Side-chain requirements of a minibinder for a bacterial Smr domain-containing protein

The site studied here, on a bacterial Smr domain-containing protein, posed a problem of mixed chemistry. A tryptophan in a loop offered a nonpolar surface, but the nearby helices carried glutamates, aspartates and arginines. A binder had to cover the ring while accommodating charges of both signs, which are costly to remove from water without a partner. All structures and binding effects described here were predicted by computation, and none was measured in a laboratory.

Target sequence: MPKPWKKKQRENDDASAPRTLHTERIVDELDLHGLTGDEAERRLELFLDRIAASDPGGVVRVITGRGAGSATGPVIQPLVREALTGWLRDRVADWAVDVGGGAYLVRVKG

Starting binder, 67 residues: SREEEAARILRRLIDAGLEANIAPSKMWRLLKAAGEKYGISEEEVGEAHREYRRKMYEKYRREAAAQ

Structure prediction before any mutation:
Amino acid sequence: MPKPWKKKQRENDDASAPRTLHTERIVDELDLHGLTGDEAERRLELFLDRIAASDPGGVVRVITGRGAGSATGPVIQPLVREALTGWLRDRVADWAVDVGGGAYLVRVKG
Amino acid sequence: SREEEAARILRRLIDAGLEANIAPSKMWRLLKAAGEKYGISEEEVGEAHREYRRKMYEKYRREAAAQ
């Protein structure tokens, strides 16, 4: 073959393309489970800023927990989703729910 | 003007939030609600939230340095 087969172009550049994120190597991980919502938000922003500087375009895992105790529910999970899609969206090139639902995968913008 | 009124509204929210140490997610909801109520664009709401976070972190640094 005179040219290498080009990887099939993604027909959809949707930032939430889950399959691509799930196959990427994770460059770092942030564990927010068990934190207060306020501390989780602060750590999340600092973490994404650091990754944007050190590993732009890198994929990270943000652990939120699944709310194993149904009475307490996952406080962190909705706060992180709101941040990724709202007030931190400038840091987020792509995101998805990790397998099992206790984490998010995030491609960090540089 | 509408632009001047929007700026005053957003600044009042930012100042009140800094005084009360409102978390970024709560401030996001407050600024979005004001945007809906007063017809402030999502772009302006986003800019106000970035300004809020910058000021909040500067306040944190000053307070930490003073201790």

In the starting model, P24 and W28 of the binder's second helix and H49 and R53 of its third lay against the target's W87. Around them, the binder's S25, R29, R50, R53 and Y57 made polar contacts with acidic target residues. Each trial mutated the best design so far, called the template, and was compared with it. All mutations refer to the binder.

Trial 1. R29Y replaced an arginine in the second helix that formed a salt bridge with the target's E82. The predicted effect was strongly negative, and the template was retained. The variant could not be placed on the target with confidence. Tyrosine is neutral and less flexible than arginine, so the loss of the charge pair was a likely cause.

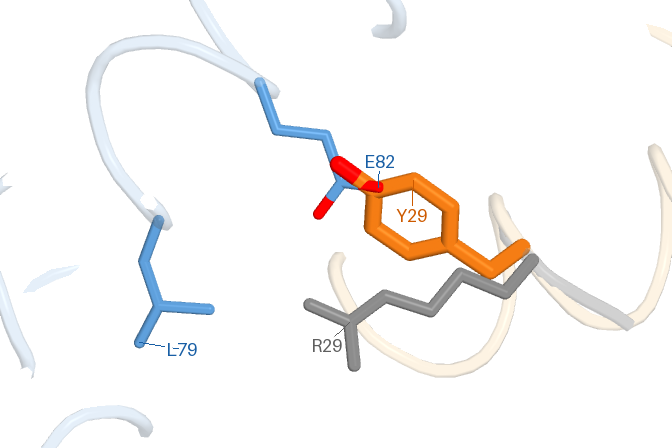
R29Y overlaid on the template's pose near target L79 and E82, with the old side chain in gray, the new one in orange and target residues in blue. In every panel, a dashed line is a polar contact in that particular model; the text follows the consensus of the predictions, so the two can differ.

Trial 2. P24Y exchanged a proline in the second helix that rested on the target's W87. This had a large positive predicted effect, and the variant became the template. Y24 lay against the target's E41, R42 and W87, and its backbone donated a hydrogen bond to E41. Elsewhere, the binder's Y57 gained contact with the target's L46. The gain probably drew on both the broad aromatic ring and the backbone NH, which proline lacks.

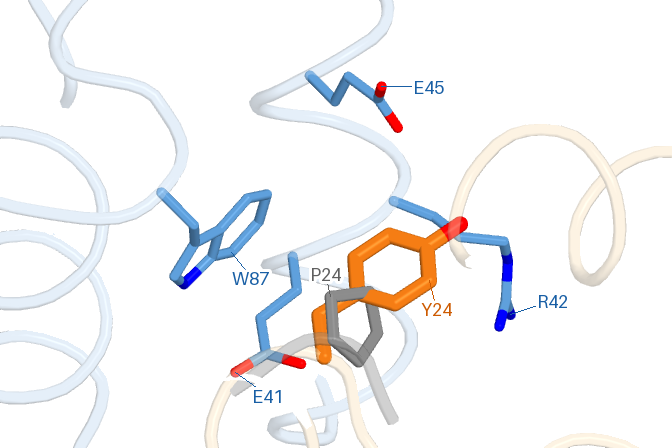
P24Y with target E41, R42, E45 and W87.

Trial 3. A23I enlarged a loop alanine that only grazed the target's D38 and E41. The predicted effect proved strongly negative, and the mutation was discarded. No reliable binding pose emerged. A branched hydrocarbon may have crowded the two carboxylates or disturbed the loop leading into the second helix.

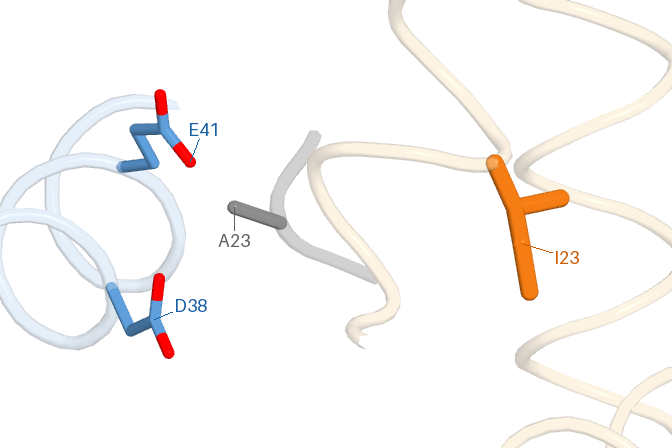
A23I overlaid on the template's pose, beside target D38 and E41.

Trial 4. A23S, Y24I and Y57L were introduced together. The alanine had skirted the target's D38 and E41, Y24 had covered its E41, R42 and W87, and Y57 had touched its L46. Their joint predicted effect was strongly negative, so none was kept. The position of the binder became uncertain. Losing the ring at position 24 was a plausible cause, although the mutations could not be separated.

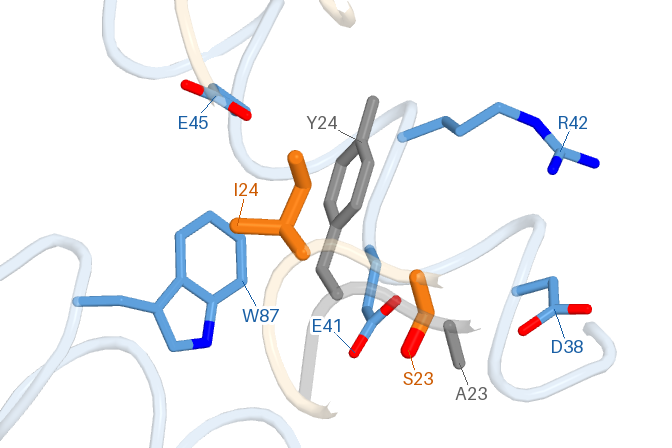
Y24I and A23S with target D38, E41, R42, E45 and W87.

Trial 5. S25T, W28F and Y57V altered a serine hydrogen-bonded to the target's E41, a tryptophan lying across its E82, G86 and W87, and the tyrosine beside its L46. A large negative effect was predicted, and the template stood. The modelling found no dependable arrangement for the complex. Phenylalanine may have been too small to replace the indole, but either accompanying mutation could have contributed.

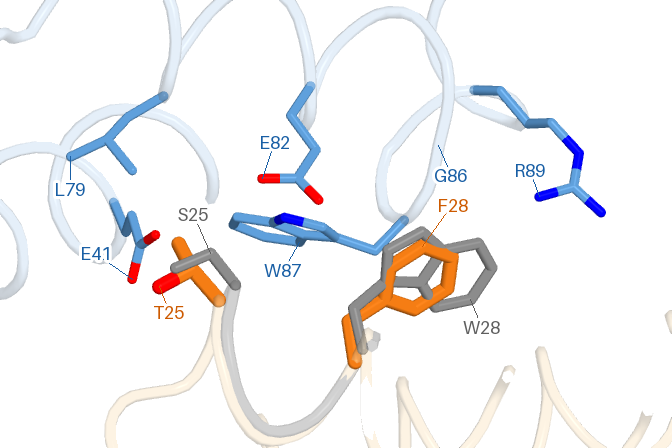
S25T and W28F overlaid on the template's pose, with target E41, L79, E82, G86, W87 and R89.

Trial 6. R29D and R50Y replaced the arginines that formed salt bridges with the target's E82 and D90, respectively. The pair was rejected, its predicted effect being strongly negative. No trustworthy pose remained. Both acidic target residues were deprived of a positive partner, and a new carboxylate was introduced near E82, which probably made the charges of the two surfaces a poor match.

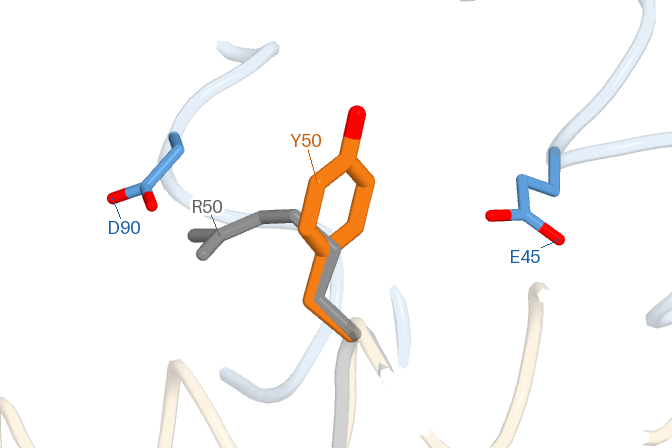
R50Y overlaid on the template's pose, with target E45 and D90.

Trial 7. A23R, E42N and R53P changed the loop alanine near the target's D38 and E41 and two residues of the third helix. The binder's E42 had paired with the target's R89. R53 had lain against the target's E45 and W87, forming a salt bridge with the former and a hydrogen bond to the backbone of the latter. The predicted effect was again strongly negative, and the template was unchanged. The variant lacked a credible pose. Proline was an obvious suspect, since it can make neither polar interaction and tends to break helices, but it was not tested alone.

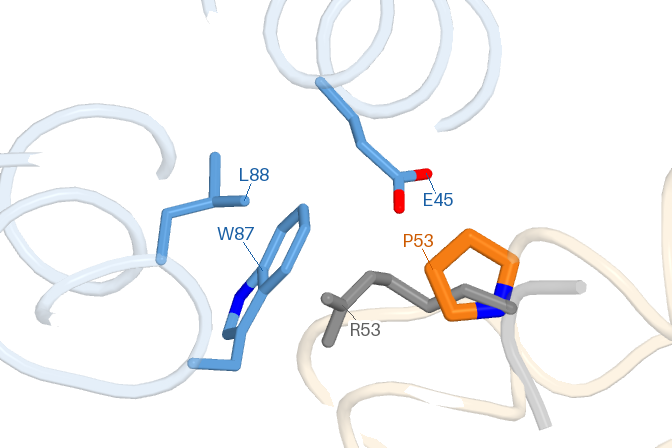
R53P overlaid on the template's pose, with target E45, W87 and L88.

Trial 8. L30I substituted an isomer for a leucine in the second helix that had no lasting contact with the target. The predicted effect was essentially neutral, and leucine was retained. I30 also stayed clear of the target, consistent with a conservative change outside the interface.

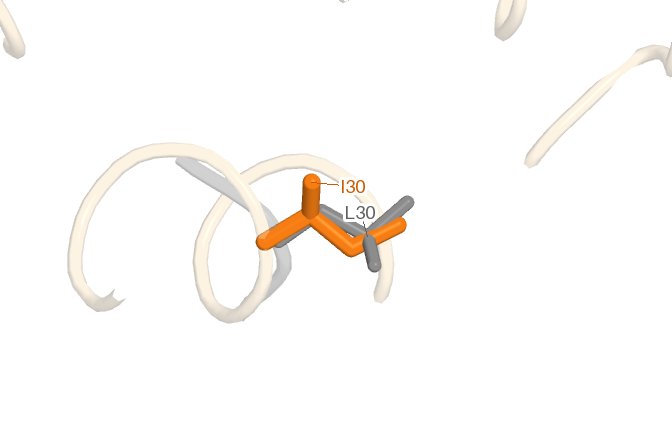
L30I, with no target residue close enough to be drawn.

Trial 9. R53I and Y60S removed two large side chains from the third helix. The arginine had engaged the target's E45 and W87, and the tyrosine had rested against its R42. Together they had a strongly negative predicted effect and were dropped. The binder could no longer be docked with confidence. Isoleucine offers neither the charge nor the hydrogen-bond donors of R53, a plausible explanation, though the lost tyrosine ring may also have mattered.

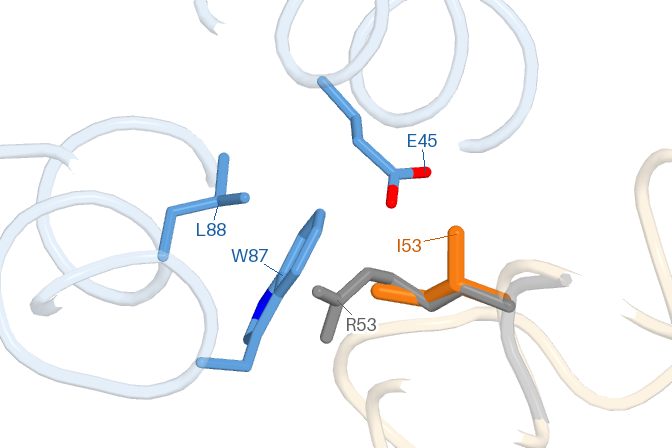
R53I overlaid on the template's pose, with target E45, W87 and L88.

Trial 10. G46Q and Y60R, both in the third helix, replaced a glycine with no stable target contact and the tyrosine lying on the target's R42. The predicted effect was positive, and both entered the template. Q46 formed hydrogen bonds to the backbone of the target's G86 and W87, and both touched and hydrogen-bonded to its R89. R60 maintained contact with the target's R42, at the price of bringing like charges together, while the binder's R29 settled against the target's E82. An amide, able to donate and accept hydrogen bonds, seemed well suited to the target loop, but its contribution was not isolated.

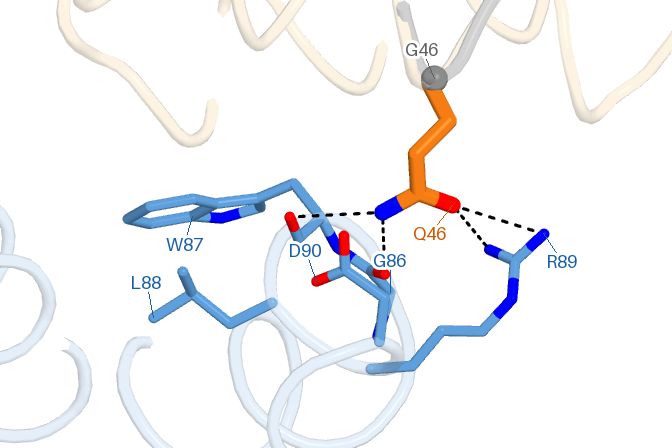
G46Q with target G86, W87, L88, R89 and D90.

Trial 11. E5R and L13Y changed two residues of the first helix, neither in regular contact with the target. Little or no effect was predicted, and the template was kept. The new side chains made no persistent contacts either, which probably explained why even a charge reversal was tolerated.

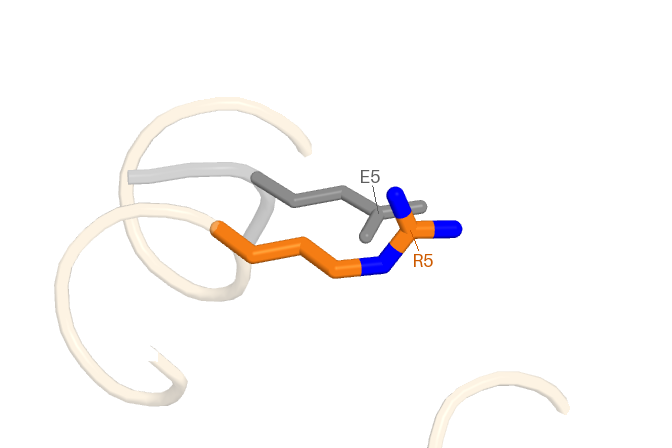
E5R, with no target residue near enough to be shown.

Trial 12. W28R and R60K replaced the tryptophan spanning the target's E82, G86 and W87 and the arginine next to its R42. The predicted effect was large and negative, so neither was adopted. No well-defined pose was obtained. Although arginine could in principle pair with E82, it would be a poor substitute for a broad ring over G86 and W87. Any share due to the more conservative R60K was unknown.

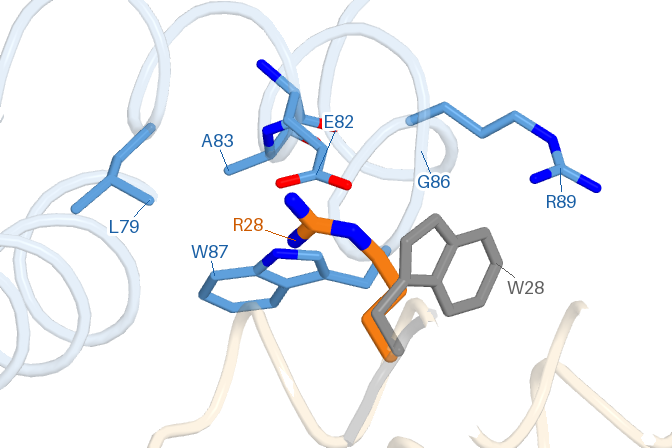
W28R overlaid on the template's pose, with target L79, E82, A83, G86, W87 and R89.

Trial 13. S25T, E42D and Y57A were combined. S25 had been hydrogen-bonded to the target's E41 through backbone and side chain, the binder's E42 had formed a salt bridge with the target's R89, and Y57 by now had no consistent contact. The combination had a positive predicted effect and became the template. T25 preserved the bonds to E41 and also reached the target's L79, whereas D42 only brushed R89 and A57 made no stable contact. Threonine's extra methyl group may have supplied useful nonpolar contact, though credit could not be assigned. Its acceptability here suggested that the loss in trial 5 owed more to W28F or Y57V.

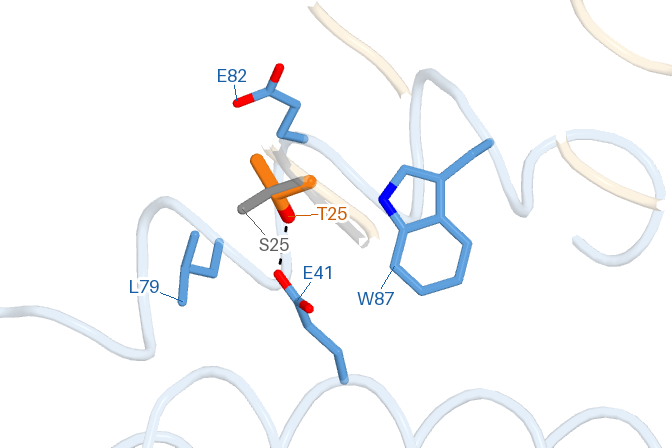
S25T with target E41, L79, E82 and W87.

Trial 14. R29D, this time alone, reversed the charge of the arginine that lay against the target's E82 and formed a salt bridge with it. The predicted effect was strongly negative, and arginine stayed. D29 had no sustained target contact, and the binder's Q46 lost its hydrogen bond to the backbone of the target's W87. Since neutral tyrosine had also fared badly, the loss of a long, positive partner for E82 was a more general explanation than repulsion.

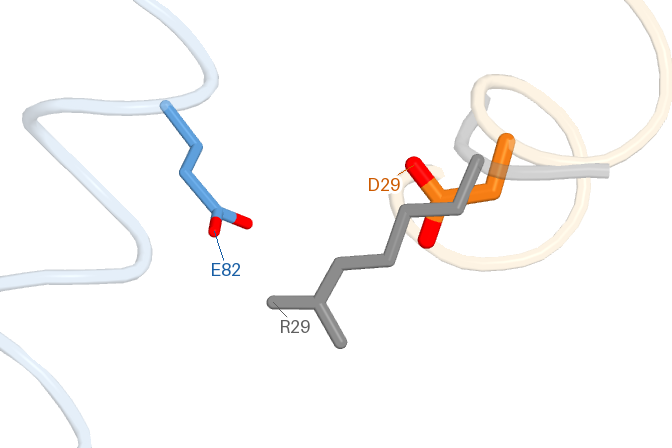
R29D with target E82.

Trial 15. I22F, T25L and Q46H altered a loop isoleucine with no regular target contact, the threonine at the target's E41 and L79, and the glutamine bonded to its W87 backbone and R89. For this set the predicted effect was strongly negative, and the template remained. The complex could not be modelled with confidence. Leucine has no hydroxyl for E41, and histidine may not reproduce the reach of glutamine, so several losses could have combined.

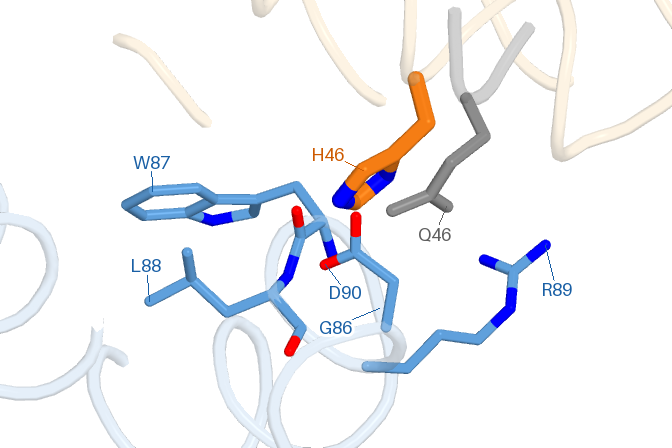
Q46H overlaid on the template's pose, with target G86, W87, L88, R89 and D90.

Trial 16. W28Q, R29L and R53F replaced the tryptophan over the target's E82, G86 and W87 and the arginines paired with its E82 and E45. R53 had also touched the target's W87 and bonded to its backbone. The prediction was of a large negative effect, and all were discarded. No convincing pose was found, as might be expected when a central ring and two complementary charges are removed at once.

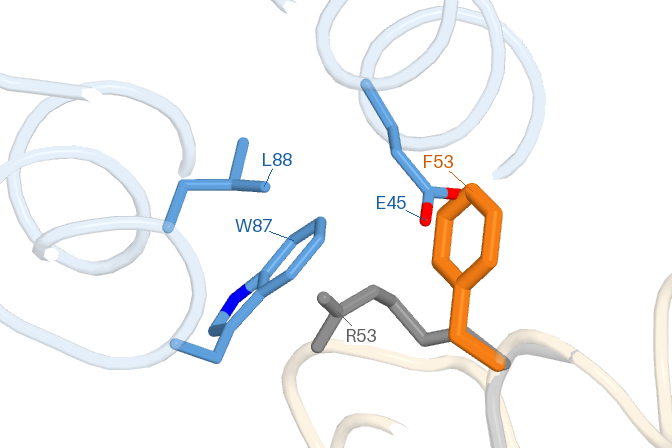
R53F overlaid on the template's pose, with target E45, W87 and L88.

Trial 17. Y24P and Q46I restored the original proline in place of the tyrosine at the target's E41, R42 and W87, and replaced the glutamine bonded to its W87 backbone and R89. Their predicted effect was strongly negative, leaving the template in place. P24 still touched E41 and W87 but lost R42 and the backbone hydrogen bond, while I46 touched R89 without bonding to it. The binder's T25 gained a hydrogen bond to the target's W87, evidently too little to compensate. The result agreed with trial 2 and suggested, less directly, that position 46 benefited from a polar group.

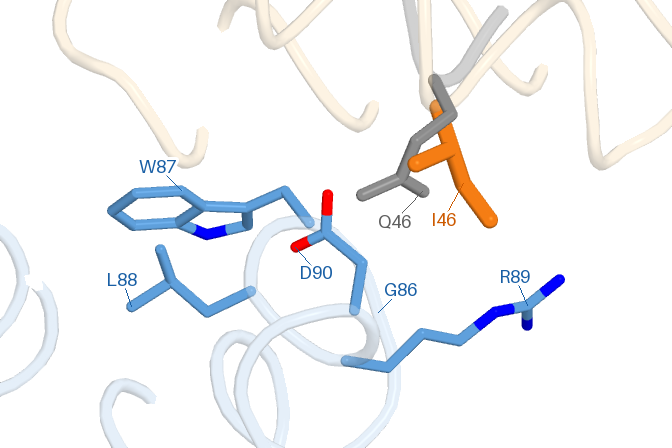
Q46I with target G86, W87, L88, R89 and D90.

Trial 18. Y24F and R29E removed the hydroxyl from the tyrosine at the target's E41, R42 and W87 and reversed the charge paired with its E82. The predicted effect was negative, and neither was carried forward. F24 retained the tyrosine's contacts, but E29 placed a like charge near E82. The binder's W28 gained contact with the target's R89, while Q46 lost its hydrogen bonds to R89 and the W87 backbone. R29E was the likelier cause, although the contacts did not explain why this loss was milder than that with R29D.

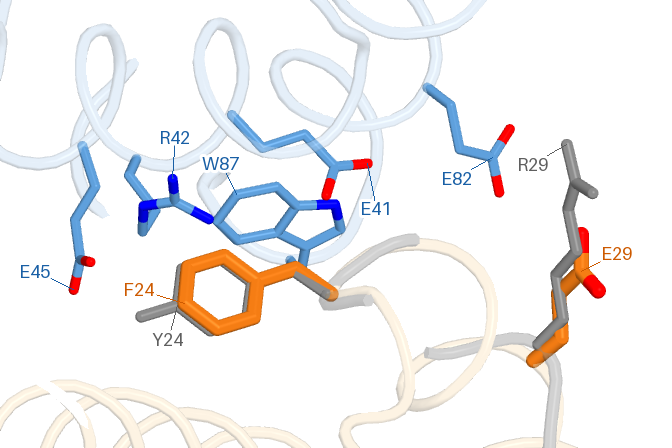
Y24F and R29E with target E41, R42, E45, E82 and W87.

The best design overall was that of trial 13, carrying P24Y, S25T, E42D, G46Q, Y57A and Y60R. Its interface was modelled with confidence, and the predicted effect relative to the starting binder was strongly positive.

Final binder: SREEEAARILRRLIDAGLEANIAYTKMWRLLKAAGEKYGISDEEVQEAHREYRRKMAEKRRREAAAQ

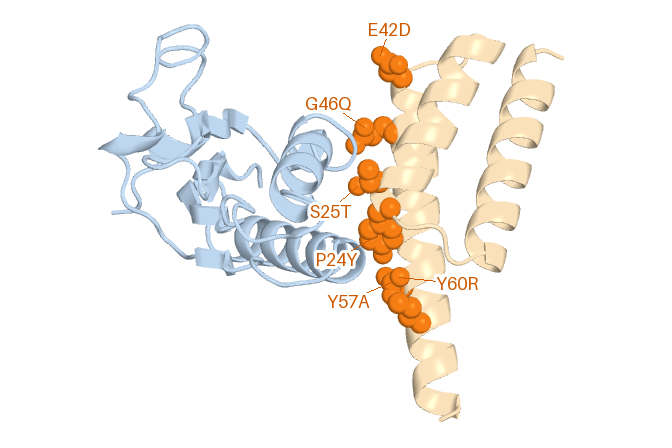
The whole final complex, with the target in pale blue, the binder in pale orange and side chains that differ from the start as orange spheres.

Taken together, the predictions favored a binder that surrounded the target's W87 with rings and supplied polar partners to the residues around it. The clearest preferences, each supported by a single mutation, were for tyrosine over proline at binder position 24, offering a ring and a free backbone NH, and for arginine at 29 opposite the target's E82. Combined mutations also pointed to tryptophan at 28, arginine at 53 for the target's E45 and W87, a small hydroxyl-bearing residue such as threonine at 25 for its E41, and glutamine at 46 for its loop backbone and R89. The binder's H49 on the target's W87, R50 at its D90 and R60 beside its R42 completed the interface, but their individual value was not established. The predictions disfavored isoleucine in place of the small A23, acidic or neutral replacements for R29, and every combination that removed W28 or R53, whereas the mutations tried away from the interface made little difference.